Researcher: A lysine on a loop, right beside a leucine, stands out in this site. The target is a ChsH2 C-terminal OB-fold domain-containing protein from Leptospiraceae, and the binder is a nanobody.

Target sequence: MNTSGELGRTIPAVKCKDCGTPHPKGIAACPACGSMNLEDYEARGTGAIYTYSVNTFVPMGKHKARAPYCMAVVETDDKMRITAIVEMPDANTAKIGDKVQFKAYEDKLTPIFERV

Starting nanobody: QVQLVESGGGLVQPGGSLRLSCAASGIIDDIYYMGWYRQAPGKQRELVARSDHLGILIYADSVKGRFTISRDNDKSTVYLQMNSLKPEDTAVYYCNITYDDGYSIEPVASWGQGTQVTVSS

This is the structural model for those sequences.
């Protein structure tokens, strides 16, 4: 995990104006409270893998060339949960709690993290 | 833009079931989120159920265990199976997707026109 003095890139996201919870871009309503009142928010780009799967055989789709790759729910340090691809040298070494840093969006809304 | 057409609404007794369908047409490179929302008279539109491209599902607390979202990727169709319906489920139900249309810089959202669900004896 990065120290508090070394901030990674922030994640363009949204925050619910009614309940204050942060969420990924592209949602139509807050998953926590159902409100559609969302404002732009810069989320912490550091966090950890909350849960994951490793896609080893991907016969079709835009991500087939990445296989094997780790697709995960990342929980950021400010408690946003975001579904993302997590880059690492060997996807089969992924585990819950691995520290990650936001890299970029690909394809407009596909978040990419890298394991640190 | 993607055109969305909802169907499957109607009048049903409490405890009954309905299955909503939302058929998508048009150019879709990638679907990021797809889901169902509802709006009762005088209330804000609220999330009912949503799926992301990893298959993570989120349901409103009021519908958990009674409603199930699913999709048929071959037909670009989203479903909402609604069981054990209650009068408080009465609303117009809207389908929504957030997707890559292959042209726009930002992700695009499309909403259906809505289908009425009425639960009353």
């Amino acid at each position: 995990m990065n120290t508090s003095g070394e901030l990674g890139r922030t994640i363009p996201a949204v925050k619910c104006k009614d309940c204050g919870t942060p969420h990924p871009k592209g949602i139509a309503a807050c998953p926590a409270c159902g409100s559609m009142n969302l404002e732009d928010y810069e989320a912490r780009g550091t966090g950890a893998i909350y849960t994951y799967s490793v896609n080893t055989f991907v016969p079709m789709g835009k991500h087939k060339a990445r296989a094997p790759y780790c697709m995960a729910v990342v929980e950021t340090d400010d408690k946003m949960r975001i579904t993302a691809i997590v880059e690492m040298p060997d996807a089969n070494t992924a585990k819950i709690g691995d520290k990650v840093q936001f890299k970029a969006y690909e394809d407009k809304l596909t978040p990419i993290f890298e394991r640190v | 833009q993607v055109q969305l057409v909802e169907s499957g609404g109607g009048l049903v007794q409490p405890g009954g079931s309905l299955r909503l369908s939302c058929a998508a047409s048009g150019i879709i490179d990638d679907i990021y989120y797809m889901g169902w929302y509802r709006q009762a008279p005088g209330k804000q539109r609220e999330l009912v159920a949503r799926s992301d491209h990893l298959g993570i599902l989120i349901y409103a607390d009021s519908v958990k265990g009674r409603f199930t979202i699913s999709r048929d990727n071959d037909k670009s169709t989203v479903y909402l199976q609604m069981n054990s319906l209650k009068p408080e489920d009465t609303a117009v139900y809207y389908c929504n997707i957030t997707y890559d249309d292959g042209y726009s810089i930002e992700p695009v959202a499309s909403w259906g026109q809505g289908t009425q669900v009425t639960v009353s004896s």

Modeller: Every structure and binding change here is a computational prediction, not an observation. Numbering runs sequentially along each chain, without an antibody scheme. Each candidate is compared with the reference, the best design so far.

Researcher: What does L54I do in CDR2?

Modeller: The starting nanobody has no reliable placement, so Leu54's contacts are unknown. Predicted affinity falls. The candidate cannot be placed either, leaving the cause open.

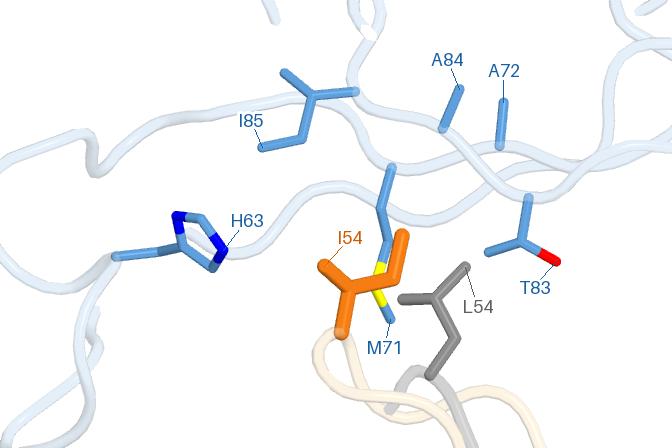
L54I near target Met71, Thr83 and Ile85, with the old side chain gray, the new one orange and target residues blue. The close-ups each come from a single predicted structure, whose polar contacts are dashed; only those that persist from model to model count as bonds in the text.

Researcher: And G102E, in CDR3?

Modeller: Gly102 likewise has no assignable partners. The edit is computed to be unfavorable, with no trustworthy structure to explain why.

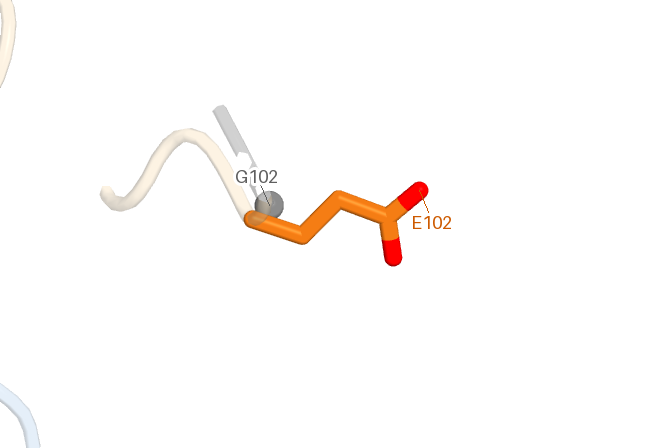
G102E, with the old binder laid onto the new pose and no target residue close enough to draw.

Researcher: What about N96H, also in CDR3?

Modeller: Asn96's contacts are unknown too. Predicted affinity rises sharply, and this becomes the reference. The nanobody now has a defined pose, with His96 against target Ala28. The flat ring probably suits that small side chain.

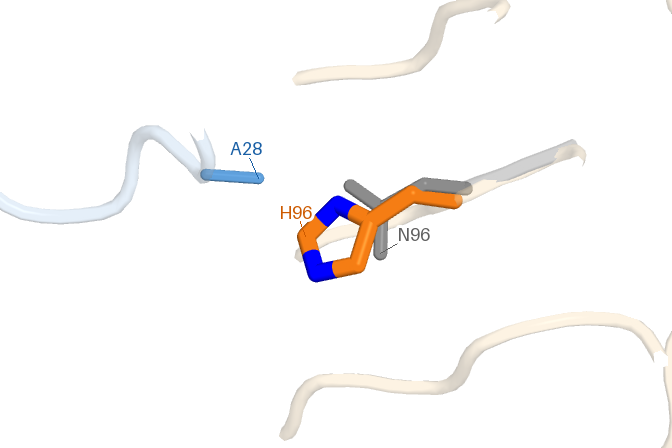
N96H beside target Ala28.

Researcher: How does H96T+E106D+P107W fare?

Modeller: His96 meets target Ala28, Glu106 grazes target Lys108, and Pro107 rests on target Lys108 and Leu109. The modelled interaction gets much weaker. The pose becomes uncertain, and no single edit can be blamed.

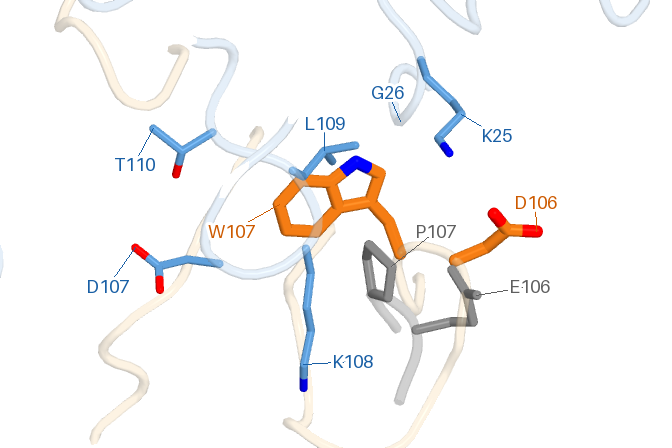
P107W and E106D laid onto the earlier pose, near target Lys108 and Leu109.

Researcher: What happens with H53V+I56V in CDR2?

Modeller: His53 skims target Thr83, Thr110 and Pro111, while Ile56 lies against that threonine. Predicted affinity is higher, so both edits carry forward. Val53 meets target Leu109, Val56 only brushes target Met71 and Thr83, and binder Ile58 leaves target Pro31. The nonpolar valine-leucine pairing may outweigh the losses, though neither edit is isolated.

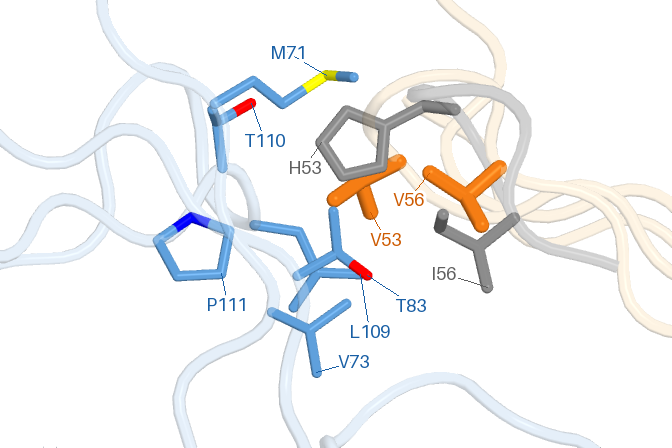
H53V+I56V among target Met71, Thr83, Leu109 and Pro111.

Researcher: And V56I+H96N+P107L?

Modeller: Val56 brushes target Met71 and Thr83, His96 meets target Ala28, and Pro107 covers target Lys108 and Leu109. This is expected to be a much weaker binder. Ile56 fits more closely and Leu107 keeps proline's partners, but Asn96 hardly reaches the alanine. That may be the cost, although contacts also shift elsewhere.

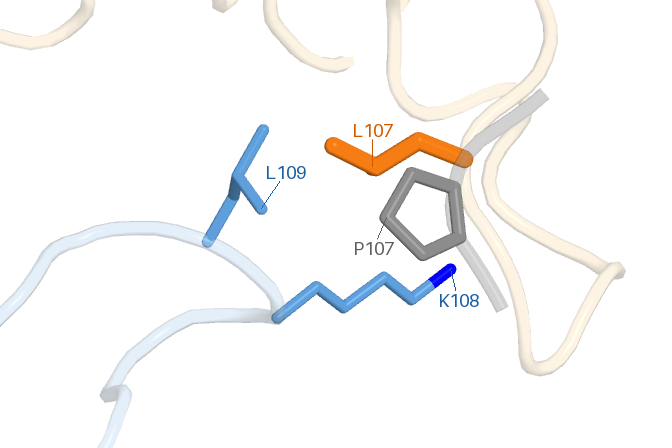
P107L beside target Lys108 and Leu109.

Researcher: What does Y33V do in CDR1?

Modeller: Tyr33 spans target Gly26, Ile27 and Leu109. Predicted affinity is lower. Val33 keeps only the glycine, and binder Tyr32 and Asp100 lose packing against target Asp107 and Lys108, respectively. In this setting, valine probably leaves space unfilled.

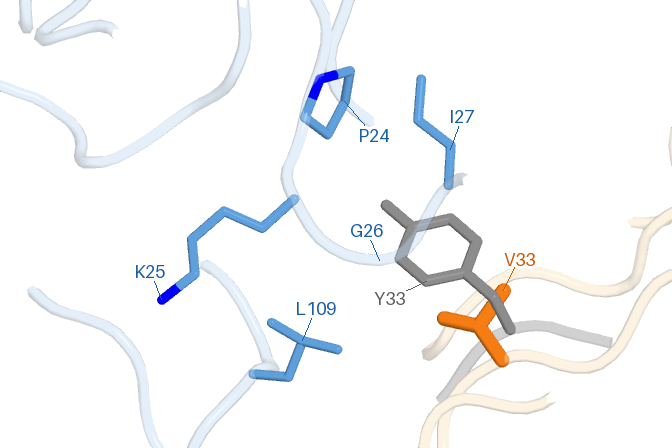
Y33V near target Gly26, Ile27 and Leu109.

Researcher: And T98F, in CDR3?

Modeller: Thr98 sits against target Gly26 and hydrogen-bonds to its backbone. Predicted affinity falls steeply. Phe98 reaches target Lys25, Gly26 and Leu109, and binder Tyr37 gains a hydrogen bond to target Ala28's backbone. However, threonine's bond is gone and binder Tyr33 leaves target Ile27, perhaps because the rings crowd each other.

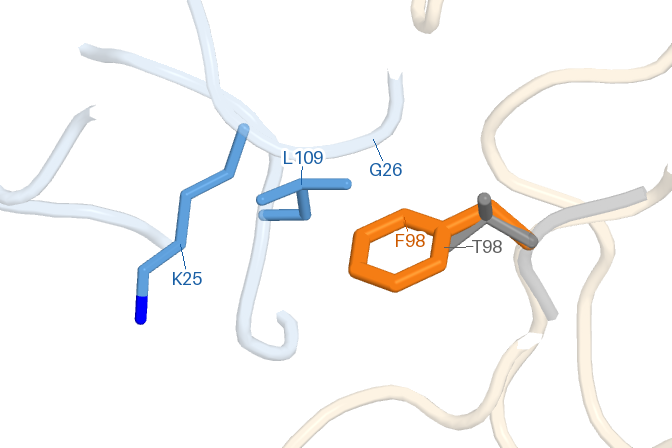
T98F near target Lys25, Gly26 and Leu109.

Researcher: How about V56Q+H96M+D100Q?

Modeller: Val56 lightly touches target Met71 and Thr83, His96 rests on target Ala28, and Asp100 forms a salt bridge with target Lys108. The combination is computed to be strongly unfavorable, with no dependable pose. Losing the charge or the ring could contribute.

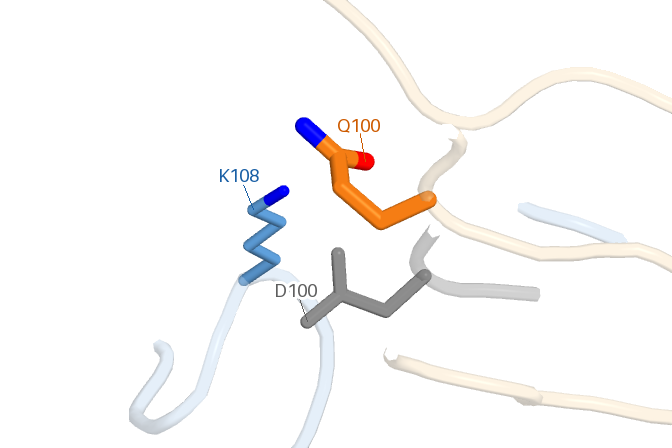
D100Q laid onto the earlier pose, beside target Lys108.

Researcher: What comes of Y33R+D52G?

Modeller: Tyr33 covers target Gly26, Ile27 and Leu109, while Asp52 hydrogen-bonds to target Thr83. The modelled interaction gets far weaker, and placement becomes unreliable. Possibly arginine's charge suits that nonpolar patch poorly, or the aspartate's bond is missed.

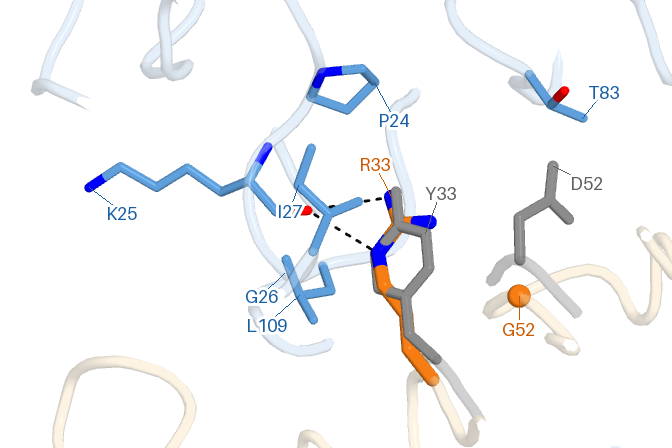
Y33R+D52G near target Gly26, Ile27, Thr83 and Leu109.

Researcher: And R50K, in CDR2?

Modeller: Arg50 lies against target Ile27. Predicted affinity is much lower. Lys50 keeps the charge but scarcely touches the isoleucine, suggesting that arginine's reach and broad, flat tip matter here.

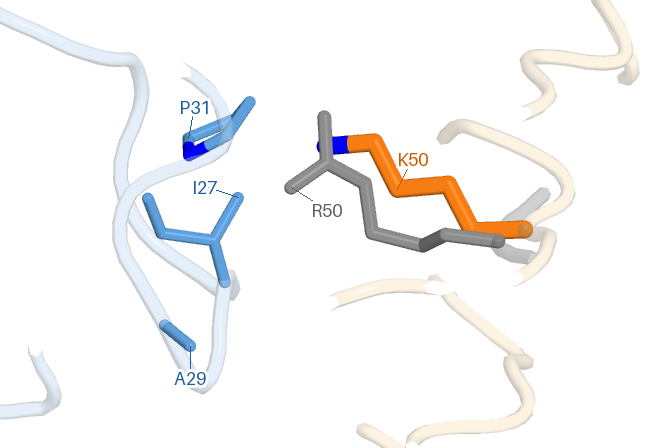
R50K near target Ile27, Ala29 and Pro31.

Researcher: What about D30L+I105S?

Modeller: Asp30 forms a salt bridge with target Lys62, and Ile105 grazes target Lys108. Predicted affinity is essentially unchanged, so the reference stays. Leu30 leans on target Lys62, Ser105 remains peripheral, and binder Tyr32 loses its packing against target Lys108. Nonpolar contact may make up for the bridge.

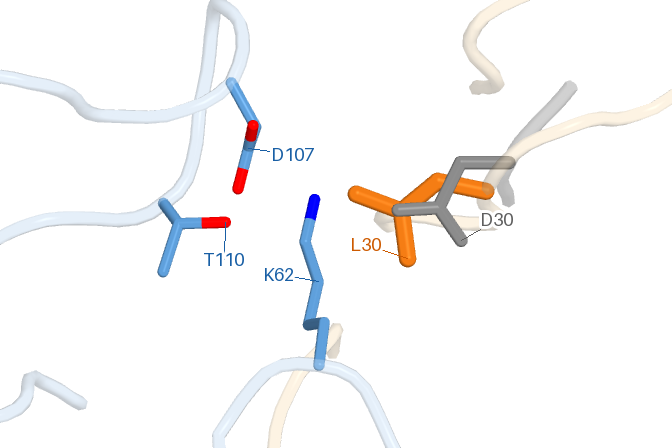
D30L near target Lys62, Asp107 and Thr110.

Researcher: How does Y32G+Y33V+T98F fare?

Modeller: Tyr32 lies along target Asp107, Lys108 and Leu109, hydrogen-bonding to the aspartate's backbone. Tyr33 covers target Gly26, Ile27 and Leu109, and Thr98 bonds to that glycine's backbone. The modelled interaction gets stronger, making this the reference. Gly32 just reaches target Leu109, Val33 meets target Gly26, and Phe98 spans target Lys25, Gly26 and Leu109. Binder Asp30 gains contact with target Leu109, while binder Tyr37 leaves target Ala29 and bonds to target Ala28's backbone.

Y33V and T98F are each computed to be unfavorable alone, so their effects depend on context. Removing the tyrosines plausibly makes room for phenylalanine, though Y32G's own contribution is unknown.

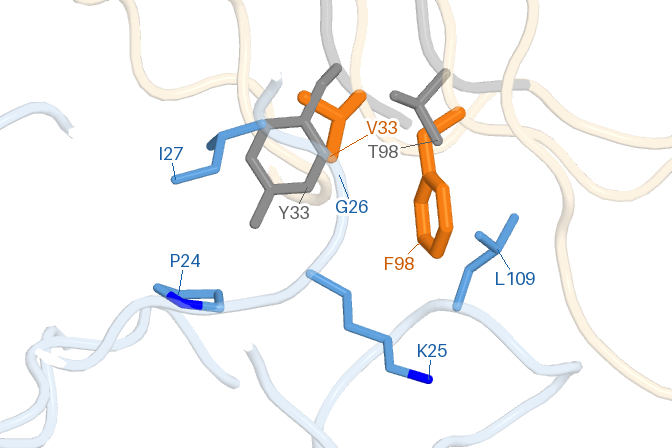
Y33V and T98F near target Lys25, Gly26, Ile27 and Leu109.

Researcher: And G32A+L54E+S104R?

Modeller: Gly32 skims target Leu109, Leu54 nestles against target Met71, Thr83, Ala84 and Ile85, and Ser104's backbone hydrogen-bonds to target Lys108. Predicted affinity falls sharply, and the pose is unresolved. Putting glutamate on a largely nonpolar patch is a plausible cause, but the edits are not separated.

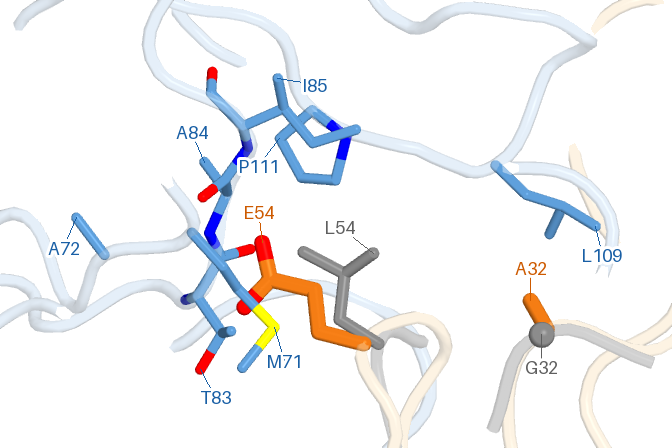
L54E and G32A laid onto the earlier pose, near target Met71, Ile85 and Leu109.

Researcher: What does L54V+P107R do?

Modeller: Leu54 occupies that same patch, and Pro107 rests on target Lys108 and Leu109. The candidate is expected to be a far weaker binder and has no reliable placement. Valine may be too short, or arginine may repel the lysine.

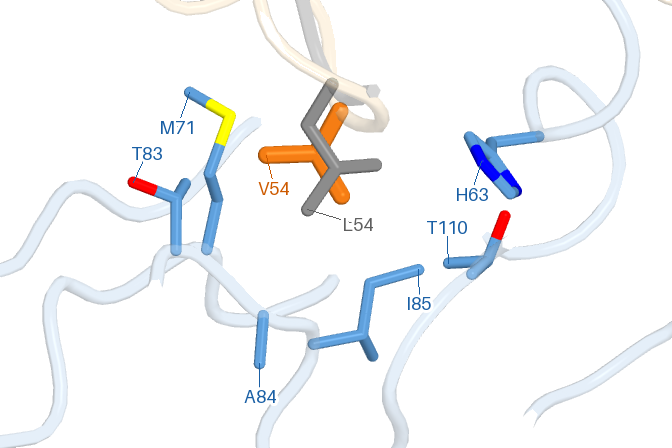
L54V near target Met71, Thr83, Ala84 and Ile85.

Researcher: What about H96N?

Modeller: His96 sits against target Ala28. The edit is computed to be strongly unfavorable. Asn96 holds no consistent contact, and binder Asp52 and Phe98 lose packing against target Thr83 and Lys25, respectively, while other contacts form. Histidine seems to help seat the whole interface.

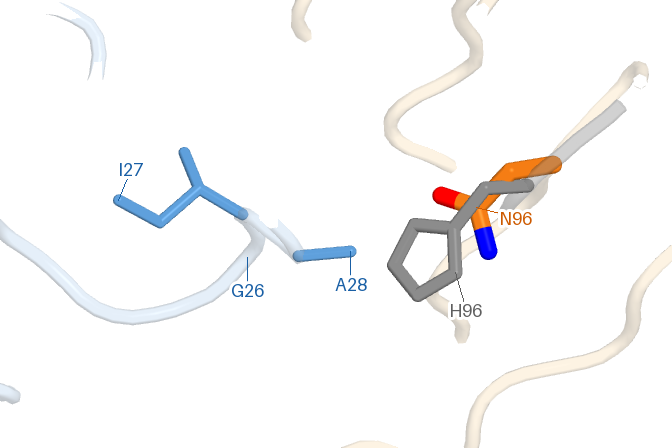
H96N near target Gly26, Ile27 and Ala28.

Researcher: Which design comes out best overall?

Modeller: The one carrying Y32G+Y33V+H53V+I56V+N96H+T98F. Its predicted affinity is far higher than the starting nanobody's, and its interface is modelled with confidence.

Its sequence: QVQLVESGGGLVQPGGSLRLSCAASGIIDDIGVMGWYRQAPGKQRELVARSDVLGVLIYADSVKGRFTISRDNDKSTVYLQMNSLKPEDTAVYYCHIFYDDGYSIEPVASWGQGTQVTVSS

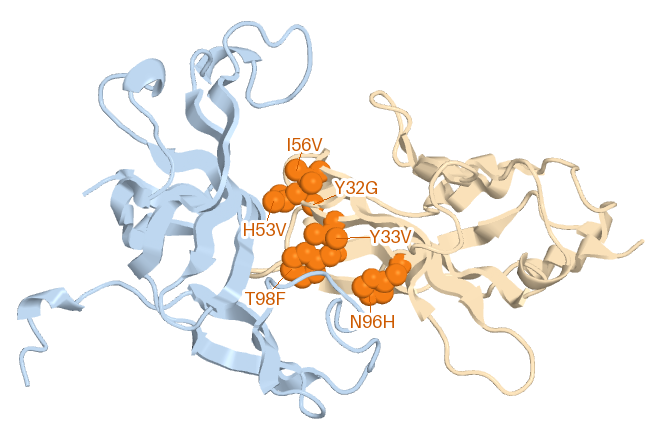
The final complex, with the target pale blue, the binder pale orange and side chains that differ from the start as orange spheres.

Researcher: So what does this target want from a binder?

Modeller: The predictions most clearly favor binder His96 on target Ala28 and binder Arg50 on target Ile27. They also favor an aromatic Phe98 across target Lys25, Gly26 and Leu109 when it comes with small side chains at binder positions 32 and 33.

With less direct support, they favor nonpolar Val53 against target Leu109, and Leu54 on the patch around target Met71 and Ile85. Binder Asp52 and Tyr37 supply hydrogen bonds to target Thr83 and Ala28, respectively. Target Lys108 is held by the binder's acidic Asp100, compact Pro107 and Ser104 backbone.

The predictions argue against asparagine at binder position 96, lysine at 50, and either Y33V or T98F alone. More tentatively, they discourage charging or shortening Leu54 and putting bulky side chains in place of Pro107.